Biochemist: The target is a DUF503 domain-containing protein from Actinomycetota: MSAGYVGILTVELHFPEAGSLKGKRKYVKSAKAQLQQRFGASVAEVDHHELWQRSRLTLSCVARDHRELLQLLDGAERYLAGQEFELAGVEREIVSLDDSL

The starting binder is a nanobody, numbered sequentially along its chain: QVQLVESGGGLVQAGGSLRLSCAASGFTISDYTMAWFRRAPGKEREFVAAISGLVDWPYYTDSVKGRFTISRDHAKNTVSLQMNSLRPEDTAVYYCAAIDRNRFSWNPEEFDYWGQGTRVTVSA

The two are predicted to dock like this:
Amino acid sequence: MSAGYVGILTVELHFPEAGSLKGKRKYVKSAKAQLQQRFGASVAEVDHHELWQRSRLTLSCVARDHRELLQLLDGAERYLAGQEFELAGVEREIVSLDDSL
Amino acid sequence: QVQLVESGGGLVQAGGSLRLSCAASGFTISDYTMAWFRRAPGKEREFVAAISGLVDWPYYTDSVKGRFTISRDHAKNTVSLQMNSLRPEDTAVYYCAAIDRNRFSWNPEEFDYWGQGTRVTVSA
């Protein structure tokens, strides 16, 4: 009996066009909303809060099986890579929940 | 033992094309994010292109977008960089590098494995 999988994506974003913290906040808010809407992700800004050209986001997704989870994470990464801001780094972690239950 | 060996460098006129290849031994490239970096004379290594470890999703620095294409061949255990519309500012030593497939970074200091490089010279 499968208990599912959790995927975690930590990303480094650069905003070379941002001229203020307010400008960065607009990009970050939009990215968080889209990740939530498109992929069902839970998303938090975890670092660089006071830097106007950088942000670090951590997001998580859950899925029934490993392949579905990989598709969600790959989709999120592709979405971020296709935006006007730069996706400068990615770290991925996948946790199987079968042994935890 | 892990080894990355680049090939395909040379002298080419501006507007020309070259295809670089990186052959990996001692590991399977599907377990890694593979990348190309370059070092121009008197400069630091800079990110050029990478391909994600699980999905062949490419990343490019802005100056090469639309001109360079990264790809990999899992059967041959190689990664390639097709370089079109070459410019004199593309002149550099090009390095193949690898990092764990769950990571990607523009920072060369994050990469664990490196080739020795192949020289590309683009003449005006």
């Amino acid at each position: 009996m499968s208990a599912g999988y959790v995927g975690i994506l930590t990303v480094e974003l650069h905003f070379p066009e941002a001229g203020s913290l307010k400008g960065k906040r607009k990009y970050v808010k939009s990215a968080k909303a889209q990740l939530q809407q498109r992929f069902g992700a839970s998303v938090a800004e975890v670092d660089h809060h006071e830097l106007w050209q950088r942000s670090r986001l951590t997001l998580s997704c859950v899925a029934r099986d490993h392949r579905e989870l990989l598709q969600l994470l790959d989709g999120a990464e592709r979405y971020l890579a296709g935006q006007e801001f730069e996706l400068a780094g990615v770290e991925r972690e996948i946790v199987s929940l079968d042994d935890s239950l | 033992q892990v080894q990355l060996v680049e090939s395909g460098g040379g002298l080419v006129q501006a507007g020309g094309s070259l295809r670089l290849s990186c052959a990996a031994s001692g590991f399977t490239i599907s377990d890694y994010t593979m990348a190309w970096f370059r070092r121009a004379p008197g400069k630091e290594r800079e990110f050029v292109a990478a391909i994600s470890g699980l999905v062949d999703w490419p990343y490019y620095t802005d100056s090469v977008k639309g001109r360079f294409t990264i790809s990999r061949d899992h059967a041959k255990n190689t990664v390639s960089l097709q370089m079109n519309s070459l410019r004199p500012e593309d002149t550099a030593v090009y390095y193949c590098a690898a990092i764990d497939r769950n990571r990607f970074s523009w920072n060369p200091e994050e990469f664990d494995y490196w080739g020795q490089g192949t020289r590309v010279t683009v003449s005006a």

How does it sit?

Structural biologist: It has no reliable placement on the target. All structures and outcomes here are computed, with nothing measured in a lab.

Biochemist: How do leucine in place of Arg103 and proline in place of Trp106, both in CDR3, affect predicted binding?

Structural biologist: Negatively, most likely. Neither design docks convincingly, so contacts cannot explain why.

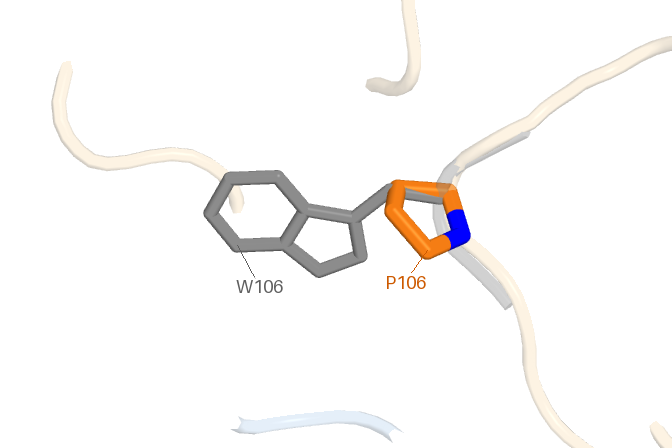
Proline (orange) in place of Trp106 (gray), with the parent overlaid on the variant's pose and no target residue (blue elsewhere) close enough to draw. In every panel, a dashed line is a polar contact in that particular model; some don't hold up in repeat predictions, and the text doesn't count them.

Biochemist: Are phenylalanine in place of Tyr59 in CDR2 and leucine in place of Phe104 in CDR3 worth keeping?

Structural biologist: No, predicted binding declines. Placement is still too uncertain to suggest a cause, and the starting design remains the parent.

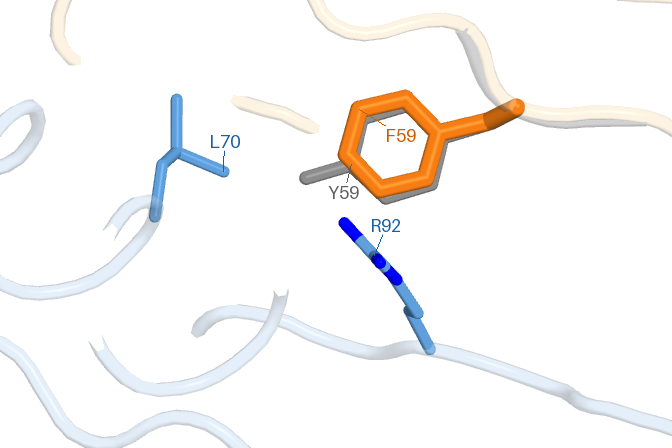
Phenylalanine in place of Tyr59 near target Leu70 and Arg92, with the parent overlaid on the variant's pose.

Biochemist: Would serine in place of Val55 in CDR2 and arginine in place of Trp106 improve the binder?

Structural biologist: Yes, predicted binding improves greatly, and this becomes the parent. A definite pose appears, with Ser55 against target Asp74 and hydrogen bonding through its backbone to target Arg78. Arg106 reaches a target strand, forming a salt bridge with Glu86 and hydrogen bonds to the backbone of Leu87 and Ala88. Charge pairing plausibly helps, though either replacement could contribute.

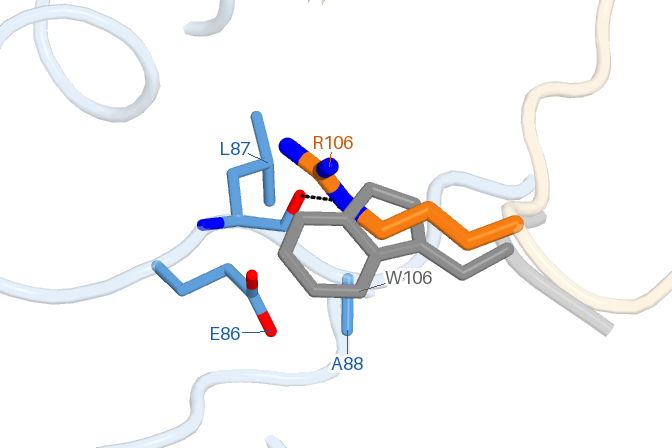
Arginine in place of Trp106, with target Glu86, Leu87 and Ala88.

Biochemist: Are valine in place of Leu54 in CDR2 and tyrosine in place of Arg106 bad news?

Structural biologist: Yes, very bad for predicted binding. The parent's Leu54 rests against target Leu73 and Arg92, whereas this variant has no clear pose. Valine is shorter, and neutral tyrosine cannot reproduce the salt bridge.

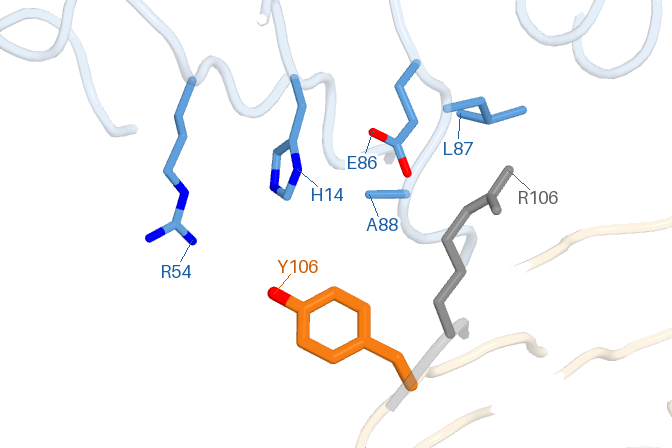
Tyrosine in place of Arg106, with target His14, Arg54, Glu86, Leu87 and Ala88.

Biochemist: Which is predicted to bind more tightly, the parent or a variant with arginine in place of Trp57 in CDR2 and threonine in place of Asn102 in CDR3?

Structural biologist: The parent, by a wide predicted margin. Its Trp57 lies against Arg78 and Ala81 on the target's helix, and Asn102 hydrogen bonds to target Arg92. The variant's placement is uncertain, perhaps because the new arginine repels target Arg78.

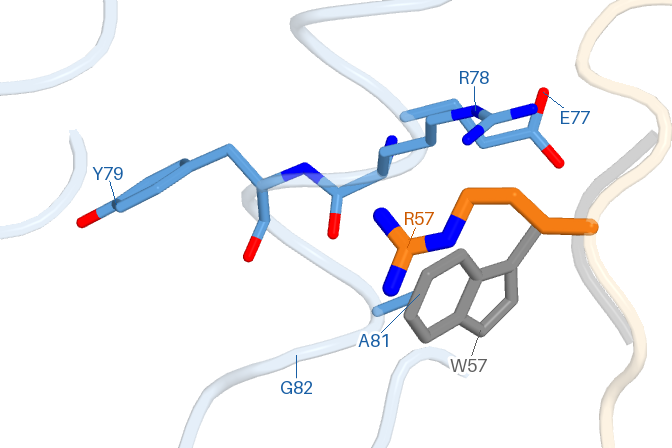
Arginine in place of Trp57, overlaid on the parent's pose near target Glu77, Arg78 and Ala81.

Biochemist: Do arginine in place of Trp57 and tyrosine in place of Arg106 leave predicted binding better or worse?

Structural biologist: Far worse, as modelled, with no dependable pose. Removing both the aromatic ring at the helix and the charge facing target Glu86 may undermine two footholds at once.

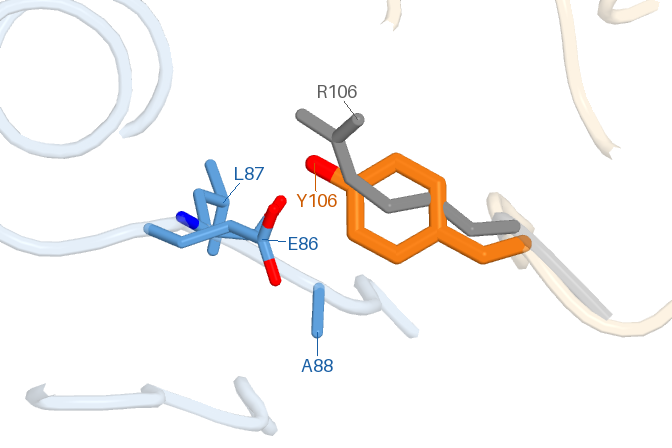
Tyrosine in place of Arg106, overlaid on the parent's pose beside target Glu86, Leu87 and Ala88.

Biochemist: What is the impact of tyrosine in place of Arg103 and isoleucine in place of Ser105 in CDR3?

Structural biologist: Strongly negative in the prediction, which no longer settles on a pose. The parent's Arg103 lies against target Glu91, while Ser105 grazes target Ala88 and Gly89. Lost charge complementarity or added bulk could be responsible.

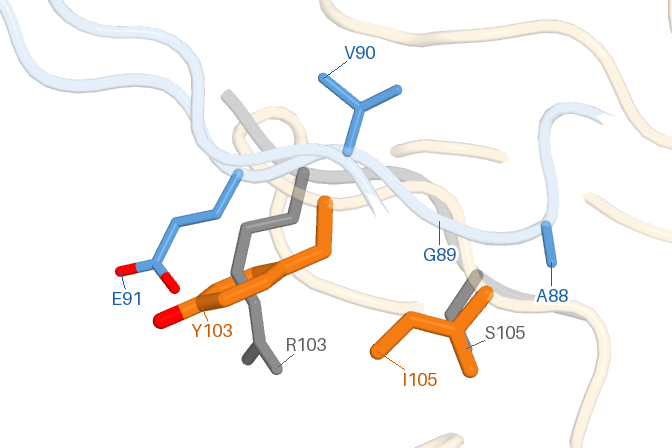
Tyrosine in place of Arg103 and isoleucine in place of Ser105, with target Ala88 through Glu91.

Biochemist: Would threonine in place of Leu54 and histidine in place of Ser55 be worth adopting?

Structural biologist: Yes, predicted binding improves, and both carry forward. Thr54 keeps the contact with target Arg92 but not Leu73. His55 trades the serine's contacts for a hydrogen bond to target Glu77, which Trp57 now also touches. Polar side chains may suit this charged patch.

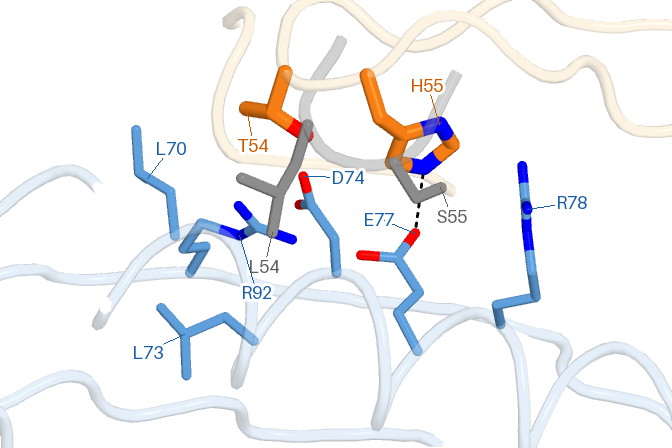
Threonine in place of Leu54 and histidine in place of Ser55, with target Leu73, Asp74, Glu77, Arg78 and Arg92.

Biochemist: Would glutamine in place of Asn102 and tyrosine in place of Arg103 make a better binder?

Structural biologist: Probably not; it is predicted to be much worse and cannot be placed reliably. The original residues meet target Arg92 and Glu91 respectively, where a longer amide or an uncharged ring may fit poorly.

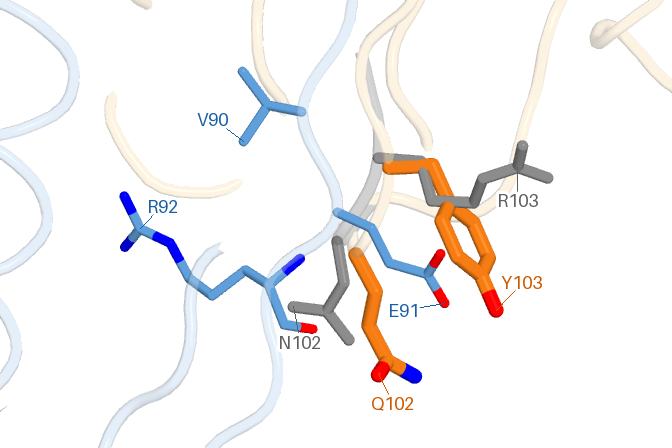
Glutamine in place of Asn102 and tyrosine in place of Arg103, overlaid on the parent's pose beside target Val90, Glu91 and Arg92.

Biochemist: Do alanine in place of His55 and phenylalanine in place of Tyr59 hurt?

Structural biologist: Yes, predicted binding falls sharply, and docking becomes uncertain. Both parent residues hydrogen bond to target Glu77, and Tyr59 also touches target Leu87. Neither new side chain can donate that bond, a likely explanation.

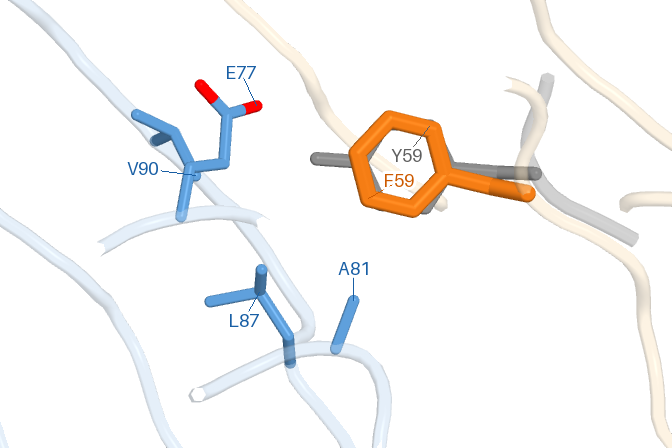
Phenylalanine in place of Tyr59, with target Glu77, Ala81, Leu87 and Val90.

Biochemist: Compare the parent with a variant carrying serine in place of Trp57 and glutamine in place of Asn102.

Structural biologist: The parent is expected to bind far more tightly; the variant finds no clear position. Serine probably cannot cover target Glu77, Arg78 and Ala81 as tryptophan does, though glutamine may also disturb the contact with target Arg92.

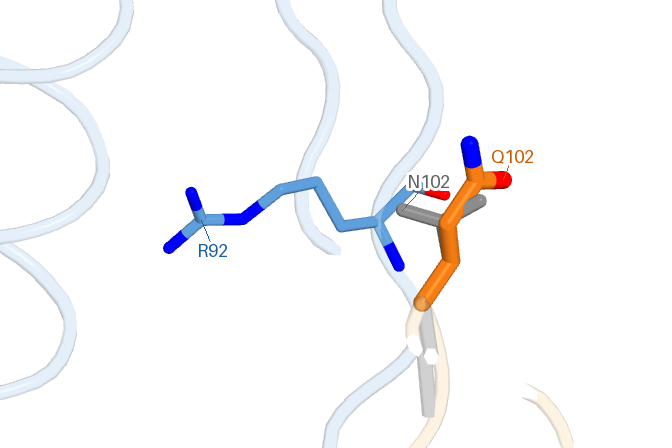
Glutamine in place of Asn102, overlaid on the parent's pose beside target Arg92.

Biochemist: Is modelled binding better or worse with leucine in place of Asp31 in CDR1 and alanine in place of His55?

Structural biologist: Much worse, by prediction, although Phe104 gains contact with target Ala88. Neither residue at binder position 31 steadily touches the target, while Ala55 loses the hydrogen bond to target Glu77, making alanine the likelier cause.

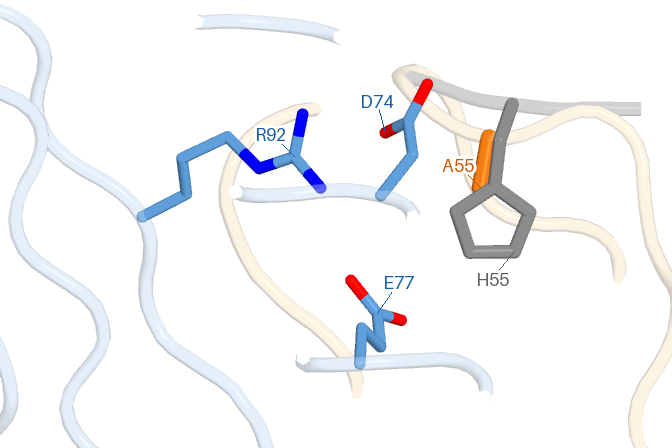
Alanine in place of His55, with target Asp74, Glu77 and Arg92.

Biochemist: How would you describe the effect of isoleucine in place of Arg103 and phenylalanine in place of Ser105?

Structural biologist: As a large predicted loss, leaving the pose unresolved. Again a positive charge disappears beside target Glu91 while a bulky group may crowd target Ala88 and Gly89, so the two effects remain entangled.

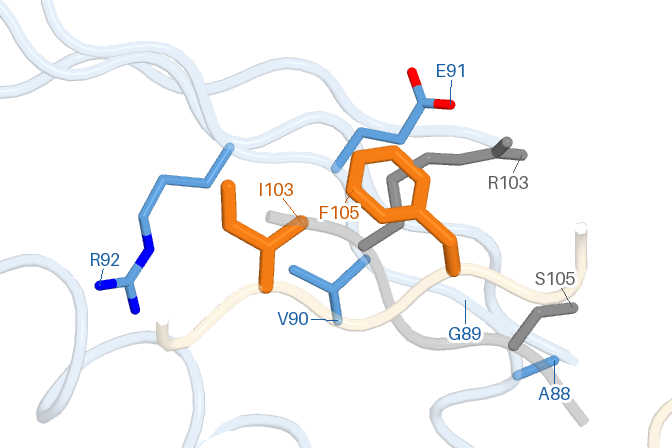
Isoleucine in place of Arg103 and phenylalanine in place of Ser105, with target Ala88 through Arg92.

Biochemist: Are leucine in place of Phe104 and glycine in place of Arg106 worth keeping?

Structural biologist: No, modelled binding drops steeply, with no trustworthy placement. The parent's Phe104 covers target Gly89 and Val90 and pairs with the latter's backbone. Leucine offers less surface, and glycine removes the salt bridge and may loosen the loop.

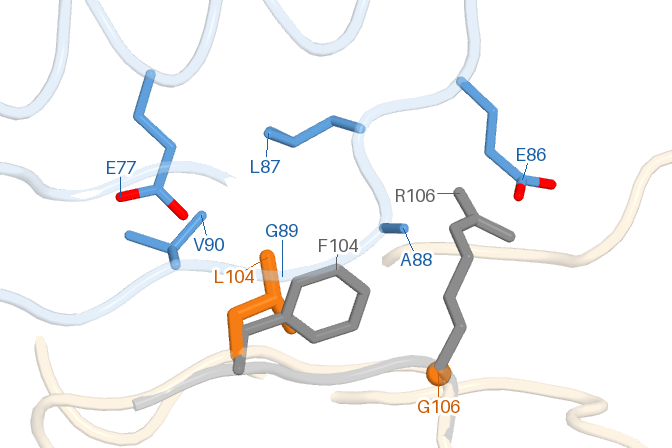
Leucine in place of Phe104 and glycine in place of Arg106, overlaid on the parent's pose near target Glu77 and Glu86 through Val90.

Biochemist: Would glutamine in place of Asn102 and valine in place of Arg106 help?

Structural biologist: Probably not; computed binding is far worse and the pose doubtful. These positions hold the two ends of CDR3's backbone pairing, at target Arg92 and Ala88. Valine also lacks the reach and charge to engage target Glu86.

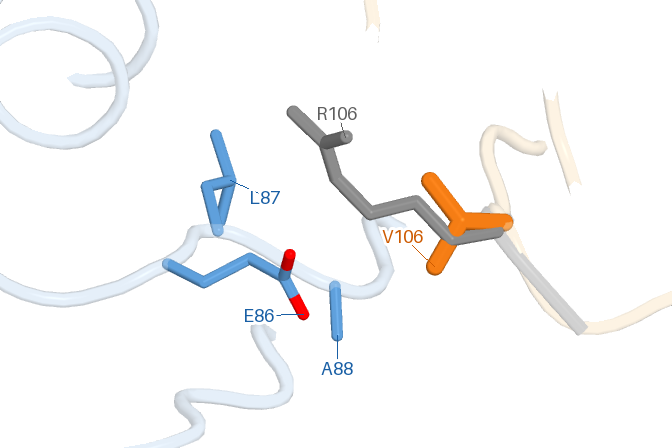
Valine in place of Arg106, overlaid on the parent's pose beside target Glu86, Leu87 and Ala88.

Biochemist: Is serine in place of both Thr54 and His55 bad news?

Structural biologist: No, it is good news for predicted binding, and this becomes the parent. Ser54 still touches target Arg92, and Ser55 keeps the hydrogen bond to target Glu77. Phe104 gains contact with target Ala88, while Trp57 loses target Glu77. Smaller polar residues may let the loops seat better.

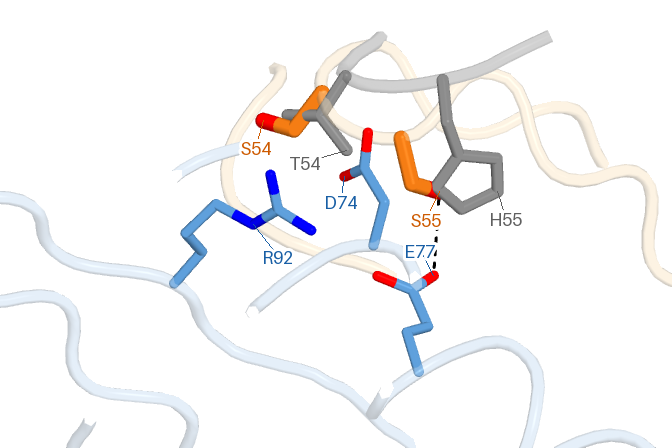
Serine in place of Thr54 and His55, with target Asp74, Glu77 and Arg92.

Biochemist: Which is expected to bind more tightly, this parent or a variant with leucine in place of Ser105 and histidine in place of Arg106?

Structural biologist: The parent, by far, in the prediction; the variant docks unconvincingly. Leucine may crowd target Ala88 and Gly89, and histidine, shorter and mostly neutral, is probably a poor partner for target Glu86.

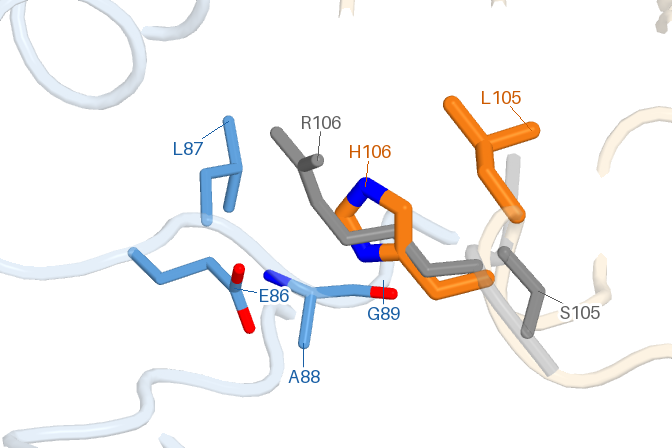
Leucine in place of Ser105 and histidine in place of Arg106, overlaid on the parent's pose beside target Glu86 through Gly89.

Biochemist: Do tyrosine in place of Trp57 and serine in place of Asn102 leave computed binding better or worse?

Structural biologist: Neither; predicted binding is about equal, so the parent stays. Tyr57 covers target Arg78 and Ala81 as tryptophan does. Ser102 loses the packing against target Arg92 but keeps the backbone hydrogen bond, suggesting that bond matters more.

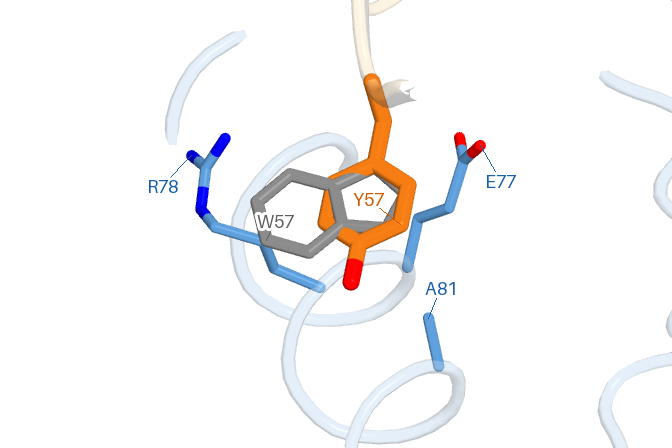
Tyrosine in place of Trp57, with target Glu77, Arg78 and Ala81.

Biochemist: What is the impact of alanine in place of Ser52 in CDR2 and tyrosine in place of Asn102?

Structural biologist: Strongly negative, as computed, with no settled pose. Ser52 only brushes target Glu77, so tyrosine's bulk disrupting the pairing with target Arg92 is a plausible cause, though alanine cannot be excluded.

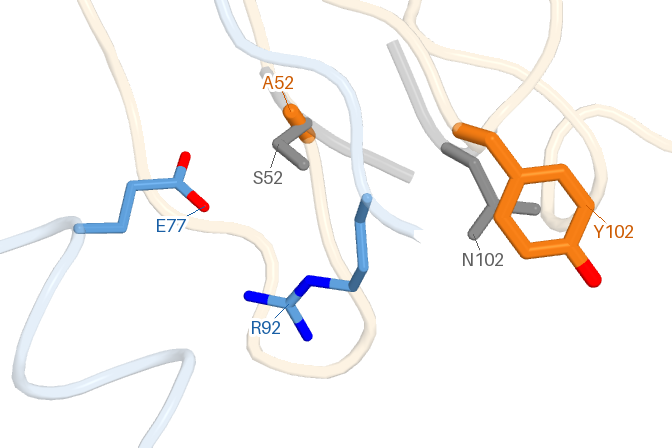
Alanine in place of Ser52 and tyrosine in place of Asn102, overlaid on the parent's pose near target Glu77 and Arg92.

Biochemist: Which design ranks best overall?

Structural biologist: The one with serine in place of both Leu54 and Val55, and arginine in place of Trp106. It has a confident modelled interface and is predicted to bind far better than the start: QVQLVESGGGLVQAGGSLRLSCAASGFTISDYTMAWFRRAPGKEREFVAAISGSSDWPYYTDSVKGRFTISRDHAKNTVSLQMNSLRPEDTAVYYCAAIDRNRFSRNPEEFDYWGQGTRVTVSA

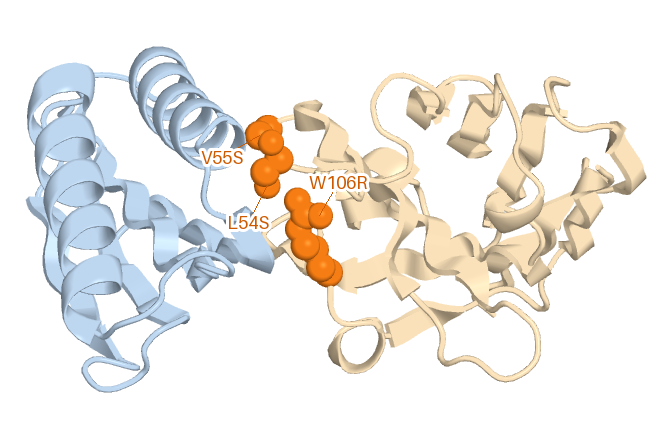
The final complex, with the target pale blue, the binder pale orange and side chains that differ from the start as orange spheres.

Biochemist: What does this target want from a binder?

Structural biologist: The predictions favor a CDR3 running along the target's strand, with binder positions 102, 104 and 106 pairing backbone to backbone with target Arg92, Val90 and Ala88. They favor Arg106 facing target Glu86, Arg103 beside target Glu91, Phe104 over the strand, small Ser105, and compact asparagine or serine at 102.

In CDR2, they favor an aromatic ring at 57 against the helix, and hydrogen bond donors at 55 and 59 for target Glu77. Serine outranks leucine at 54 in otherwise identical designs.

They argue against losing those charges, rings or donors, or adding bulk at 102 or 105. Because the replacements come in pairs, most of these single-position preferences remain inferences.